# Side-chain swaps in a minibinder against an anti-sigma factor antagonist

The target was an anti-sigma factor antagonist from a Bacteroidota bacterium, possibly a single domain of that protein. Its site comprised helices and adjoining loops, where nonpolar side chains lay among charged ones.

Target sequence: MTQHVKIHHLSPYSILSFEGIKNLDANSALRVKAEIKGLLSDKVKNVIVDLHNIQFIDSTGFGALISVLKTIKSRDGKMILSGVSDEVRELMDLMQLLSVFDLSSSLNEAESQLKP

Starting binder, 93 residues: RREELKEVFREVLSGVSTEELLDRLENGDPGASYEDAIPEFQRPIREIERIVADDDDDDDDDDAERLRRLAAVMRDTLIMIGAAAAAEEEENN

Predicted structure:
């Protein structure tokens, strides 16, 4: 079974990244959501979701991201999105999600916000 | 036409609180259909489809492809949110 979500632990944060897919949509989002759930052990509190390989997200894909956000918030953690394309950012704006997610201009900037 | 699509979508979402929107997106049924959505959401879906169908631009144009993709996301979002609203009404009755 091919996994599309990877996690890299860098205490005190983790990075979720995507391989082998370009879209978070109805075809992939439920599998991605399940993969992320399996990777977010109780010890993961602060997370960067690196979307640099993702070119497109639909409503199902945003639903998966909202589930991750709620999990991290329930742990009093912080979630930052990096690598958000202009098209994805436009969709987030239309869906009133720009105020919901913390976006960073780069992975390095996101890491800087989470390092002590 | 892009701005026309955005205005239709934004107007519909102005009637939905952020909390309701997040819950419906997280818990919505991706298999929901147009017929499952309450009528408040069905009308904007038809308007979105009309706007895209009226586009005389060349289908090979990247802008036309992006417009159709945007409209598809808007349509699917309204279906999912509208179907979730219908389920909430059943639960409260």
């Amino acid at each position: 079974m091919t996994q599309h979500v990877k996690i890299h632990h860098l205490s005190p944060y983790s990075i979720l990244s995507f391989e082998g897919i370009k879209n978070l949509d109805a075809n992939s989002a439920l599998r991605v959501k399940a993969e992320i759930k399996g990777l977010l052990s109780d010890k993961v509190k602060n997370v960067i979701v690196d979307l640099h390989n993702i070119q497109f997200i639909d409503s199902t894909g945003f639903g998966a991201l909202i589930s991750v956000l709620k999990t991290i918030k329930s742990r009093d953690g912080k979630m930052i999105l990096s690598g958000v394309s202009d098209e994805v950012r436009e969709l987030m704006d239309l869906m009133q999600l720009l105020s919901v997610f913390d976006l960073s201009s780069s992975l390095n900037e996101a890491e800087s916000q989470l390092k002590p | 036409r892009r701005e026309e699509l955005k205005e239709v979508f934004r107007e519909v979402l102005s009637g939905v609180s952020t909390e309701e929107l997040l819950d419906r997106l997280e818990n919505g049924d991706p298999g929901a259909s147009y017929e499952d959505a309450i009528p408040e959401f069905q009308r904007p879906i038809r308007e979105i489809e009309r706007i895209v169908a009226d586009d005389d631009d060349d289908d090979d144009d990247d802008d036309a492809e992006r417009l159709r993709r945007l409209a598809a996301v808007m349509r699917d979002t309204l279906i999912m949110i509208g179907a979730a609203a219908a389920a909430e009404e059943e639960e409260n009755n």

All structures were modelled, and every binding outcome was derived from a predicted interface rather than measured. Each mutant was compared with the baseline, the best design up to that point.

## I38S and E47R

Binder I38, in a loop, and E47, in helix 3, had no steady target contact. Once both swaps were introduced, the predicted interaction persisted essentially unaltered. Neither new side chain engaged the target, which probably explained the tolerance. The baseline was retained.

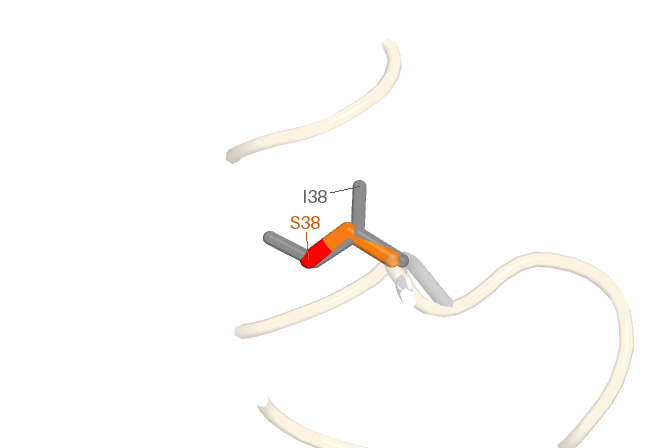
Close-up of I38S, with the old side chain gray and the new one orange; target residues, blue in these views, are too distant to appear. Only one of the repeated predictions is pictured each time, with dashes for its possible hydrogen bonds; the text follows the consensus of the predictions, so the two can differ.

## L13K and L21I

Binder L13, in helix 1, rested against target M95, while L21, in helix 2, grazed target M95 and Q96. With these swaps installed, the design was predicted to be a far inferior binder and was dropped. It could not be placed reliably on the target. A charge beside nonpolar M95 was a plausible cause, although L21I may have contributed.

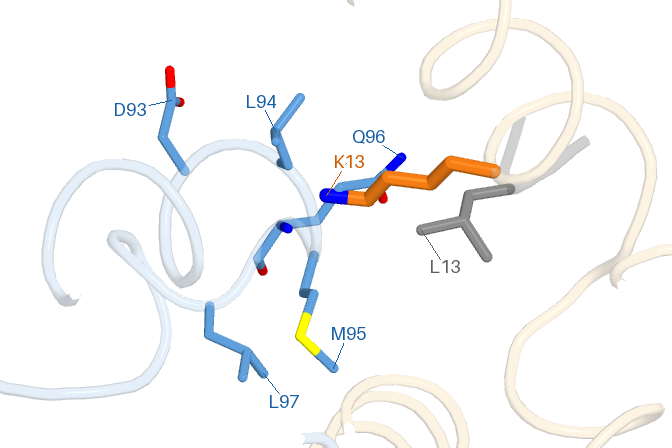
L13K overlaid on the earlier design's pose, with target D93, L94, M95, Q96 and L97.

## R2A and F9K

In binder helix 1, R2 formed a salt bridge with target E90, and F9 lay against target L94 and M95. The mutant was predicted to bind less tightly than the baseline, which was kept. A2 had no steady contact. K9 paired with target D93, hydrogen-bonded to its backbone and touched L94 and Q96, while binder K6 lost its contacts with target E90 and L94. The new polar bonds apparently did not offset the losses, including aromatic cover over M95.

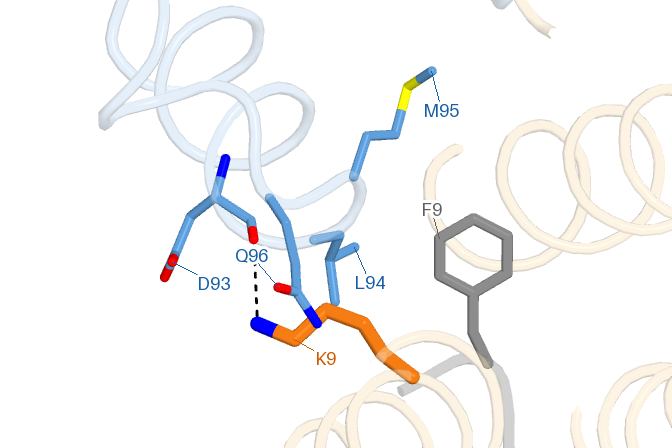
F9K with target D93, L94, M95 and Q96.

## M74L

Binder M74, in helix 4, contacted target L94. Predicted binding improved, and M74L entered the baseline. The contacts did not explain the gain: L74 only brushed target L94, and binder L25 lost touch with target M95. Leucine, less flexible than methionine and favorable in helices, may have steadied this nonpolar surface.

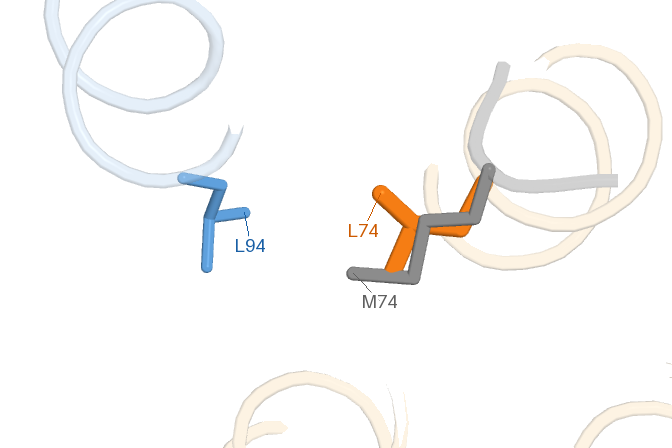
M74L with target L94.

## L25I and E26I

In binder helix 2, L25 touched target S59, I66 and L97. Binder E26 lay against target S67 and K70, hydrogen-bonding to the former and forming a salt bridge with the latter. The swaps left the modelled hold on the target looser and were discarded. I25 reached only target I66, and I26 touched target I66, S67 and K70 without polar bonds. Either the reduced packing or the missing carboxylate could have been responsible.

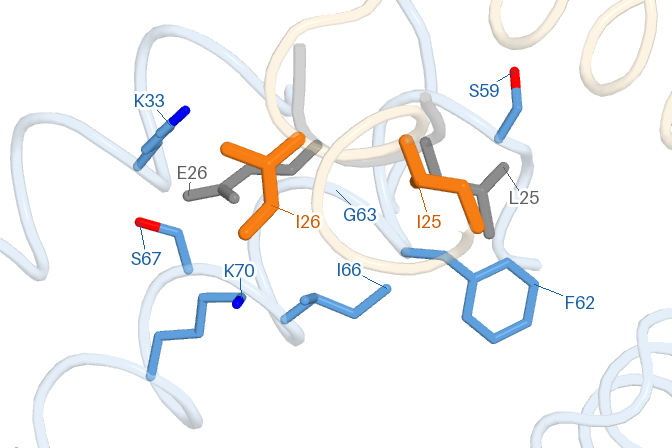
L25I and E26I with target K33, S59, F62, G63, I66, S67 and K70.

## R10V and E26Y

Binder R10, in helix 1, paired with target D93 and touched L94, while binder E26 bonded to target S67 and K70. Once these swaps were introduced, the predicted interaction weakened, so the baseline stood. V10 merely skimmed target Q96. Y26 lay against target I66, S67 and K70 but made neither of the glutamate's bonds. Each swap removed a salt bridge, and the added aromatic bulk seemed not to compensate.

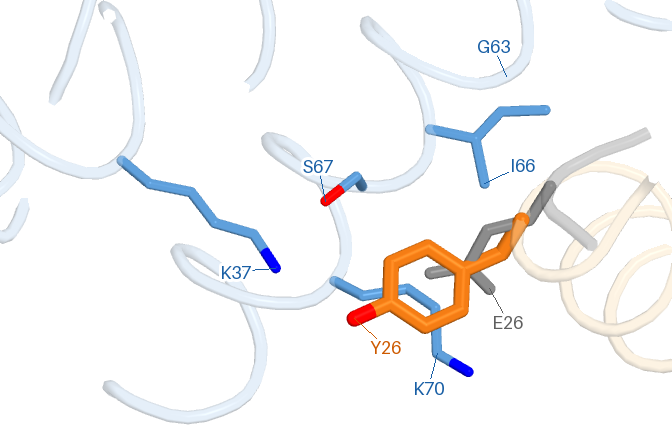
E26Y with target K37, G63, I66, S67 and K70.

## K6R

Binder K6, in helix 1, touched target E90 and L94 and formed a salt bridge with E90. With K6R installed, the design was expected to be an equivalent binder, and the swap was not adopted. R6 stayed against target L94 but paired with D93, while binder R10 lost both of those contacts. Salt bridges appeared to have been redistributed without net benefit.

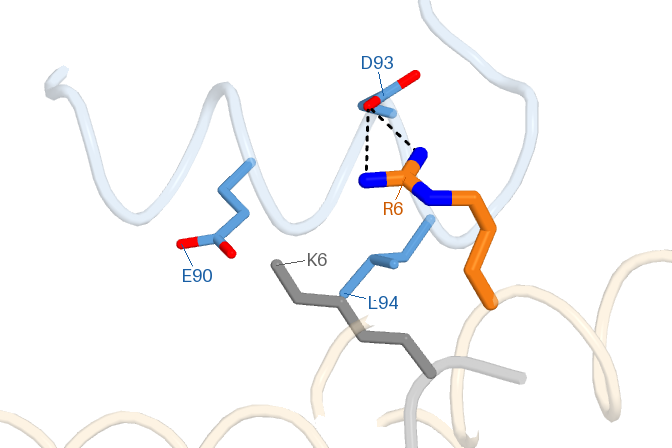
K6R with target E90, D93 and L94.

## E26R and L70T

Binder E26 bonded to target S67 and K70, and binder L70, in helix 4, lightly touched target L91 and L94. The complex was predicted to be less tight than that of the baseline, and both swaps were rejected. T70 met target L91. R26 touched target I66 and S67 but lost the hydrogen bond and salt bridge. A positive charge near target K70 was probably unfavorable, though its effect was not isolated.

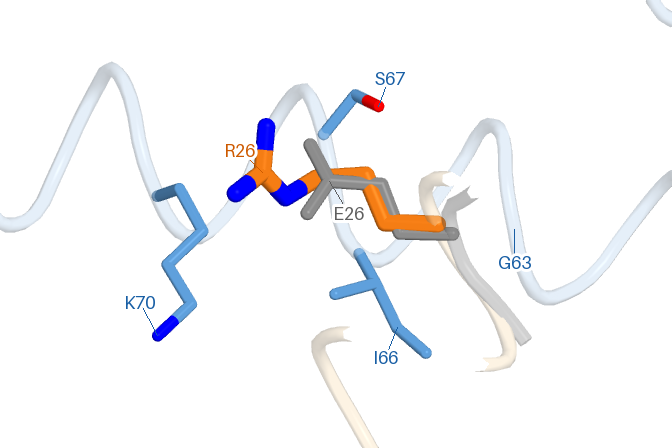
E26R with target G63, I66, S67 and K70.

## L21Y and L70H

Both binder leucines made only marginal contact, L21 with target M95 and Q96, and L70 with target L91 and L94. This mutant was predicted to bind better and became the baseline. Y21 hydrogen-bonded to the backbone of target M95 and lay against L97. H70 hydrogen-bonded to target E87 and nestled against E87, L91 and L94. Binder K6 also switched its salt bridge from target E90 to D93. Rings bearing polar groups likely suited these edges of the nonpolar patch, but the two contributions could not be separated.

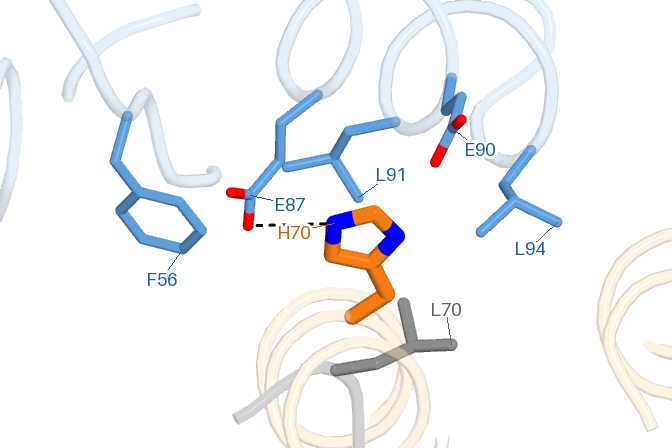
L70H with target F56, E87, E90, L91 and L94.

## E26K and L74K

Binder E26 touched target I66 and bonded to S67 and K70, while binder L74 now sat against target L94. The swaps left the predicted hold far looser, and the baseline was kept. No reliable bound arrangement emerged. In the earlier pose, one new lysine would face the like charge of target K70 and the other nonpolar L94, so either could have disrupted the interface.

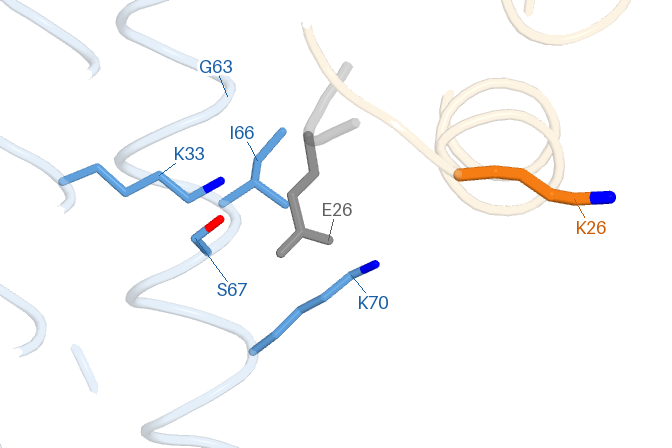
E26K overlaid on the earlier design's pose, with target K33, G63, I66, S67 and K70.

## K6R and R66K

Binder K6 paired with target D93 and touched L94. Binder R66, in helix 4, paired with target E90 and touched E87. Once both were swapped, the predicted interaction remained about the same, and the baseline was unchanged. R6 and K66 reproduced those contacts, suggesting that either basic side chain could serve these acidic partners.

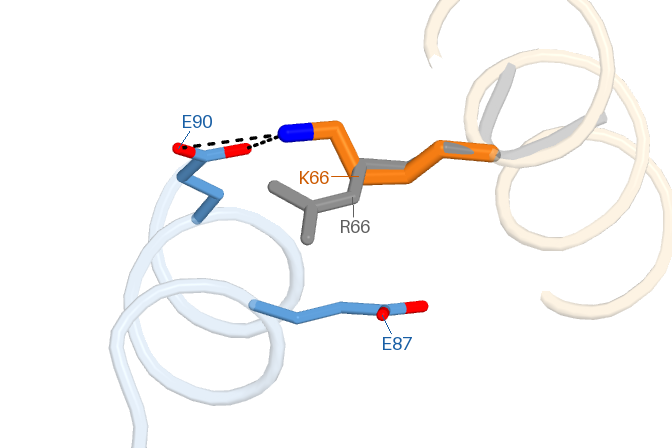
R66K with target E87 and E90.

## I38H and R66K

Binder I38 had no steady target contact, whereas binder R66 engaged target E87 and E90. With these swaps installed, the design was predicted to be a superior binder, and both joined the baseline. The contacts offered no explanation: H38 stayed off the target, K66 kept the same partners, and binder L25 lost contact with target L97. An indirect effect of the loop was possible, but neither swap was tested alone.

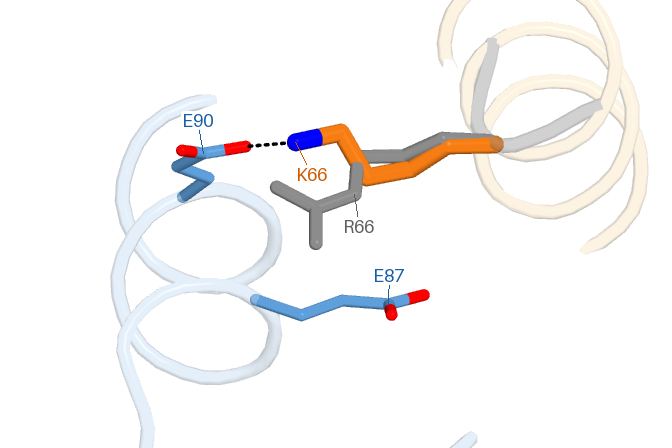
R66K with target E87 and E90.

## D63E

Binder D63, in helix 4, made no lasting contact with the target. The mutant was predicted to bind about as tightly as the baseline and was not carried forward. E63 preserved the charge and also stayed clear of the target, so its extra length probably mattered little.

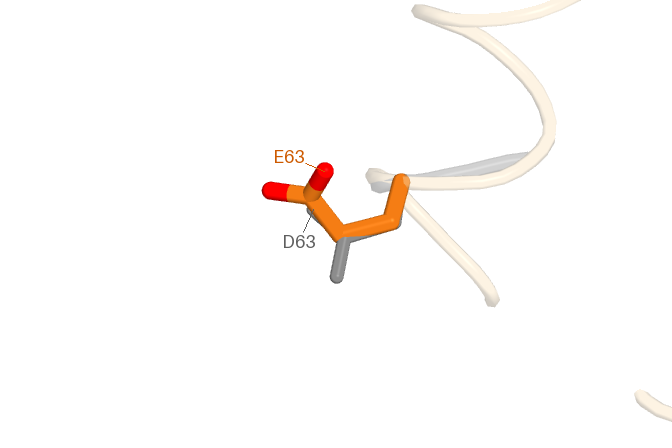
D63E, with no target residue near enough to be drawn.

## K6R

In the updated baseline, binder K6 still paired with target D93 and touched L94. Predicted binding was about the same with arginine, and lysine was retained. R6 made the same contacts, again suggesting that a long, positive side chain was sufficient.

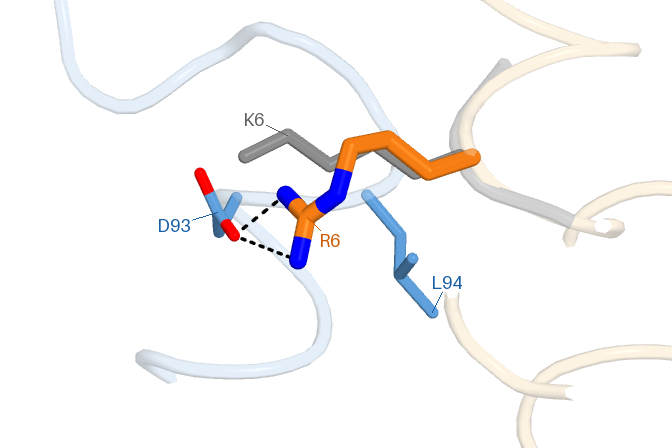
K6R with target D93 and L94.

## D62E

Binder D62, in helix 4, had no steady target partner. The swap left the modelled hold much as it was and was not kept. E62 likewise found no partner, and renewed contact between binder L25 and target L97 brought no evident benefit.

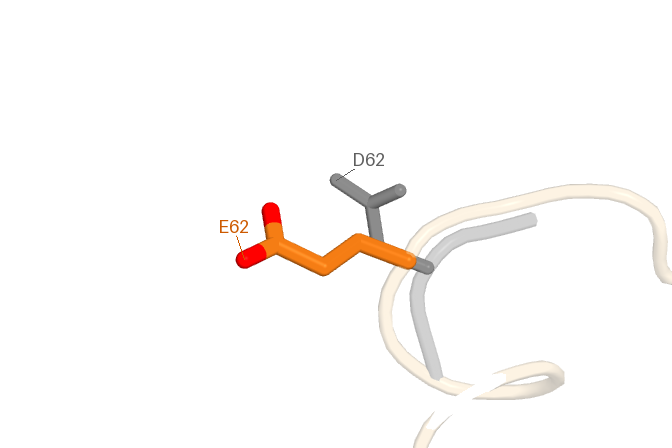
D62E, with no target residue near enough to be drawn.

## K6R and L13M

Binder K6 engaged target D93 and L94, and binder L13 now rested against target Q96. Once these swaps were introduced, the predicted interaction persisted largely unaltered, so the baseline stood. R6 kept the lysine's contacts. M13 only grazed target Q96, which binder F9 now touched. Both swaps conserved side-chain character, a likely reason they were tolerated.

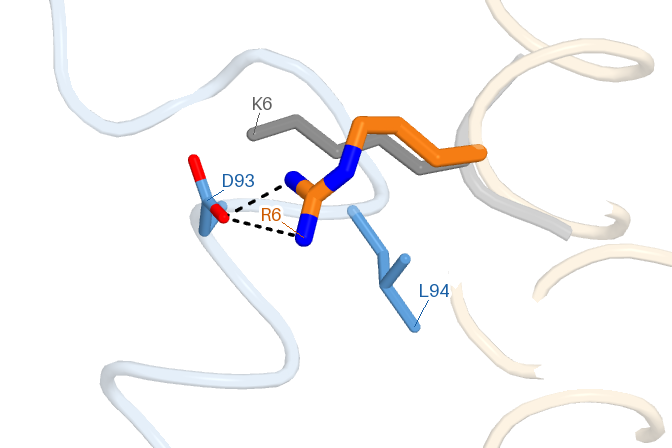
K6R with target D93 and L94.

## The resulting design

The best design carried L21Y, I38H, R66K, L70H and M74L. It had a confidently modelled interface and was predicted to bind far better than the starting binder.

Final sequence: RREELKEVFREVLSGVSTEEYLDRLENGDPGASYEDAHPEFQRPIREIERIVADDDDDDDDDDAEKLRRHAAVLRDTLIMIGAAAAAEEEENN

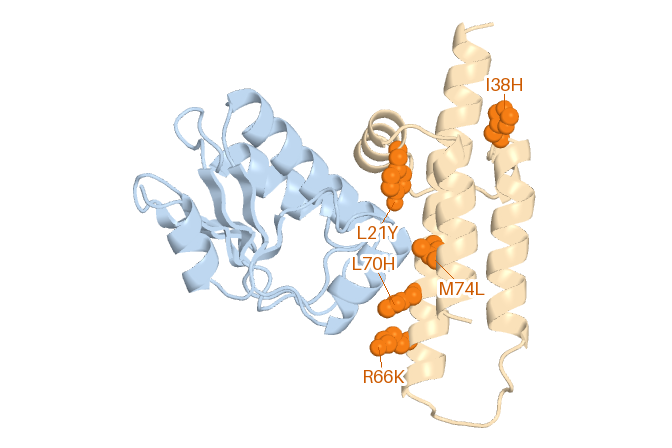
The whole final complex, with the target pale blue, the binder pale orange and side chains differing from the start shown as orange spheres.

## What the predictions favored

The predictions favored nonpolar cover for target L91, L94 and M95, supplied by binder F9, V73 and L74 together with T77. Leucine was preferred to methionine at binder position 74. Binder L22 and L25 covered a neighboring area around target I66. At the edges, the pair Y21 and H70 combined packing with hydrogen bonds to the target's M95 backbone and E87, respectively.

Complementary charges surrounded this core. Binder positions 6 and 66 accepted lysine or arginine opposite target D93 and E90, and binder R69 paired with target E87. Binder D23 and E26 faced target K70. Every mutant that replaced E26 had weaker predicted binding, although each carried a second swap.

With the same caveat, the predictions argued against lysine at binder positions 9, 13 and 74, a positive charge facing target K70, and trading the bonds of binder E26 for bulk alone.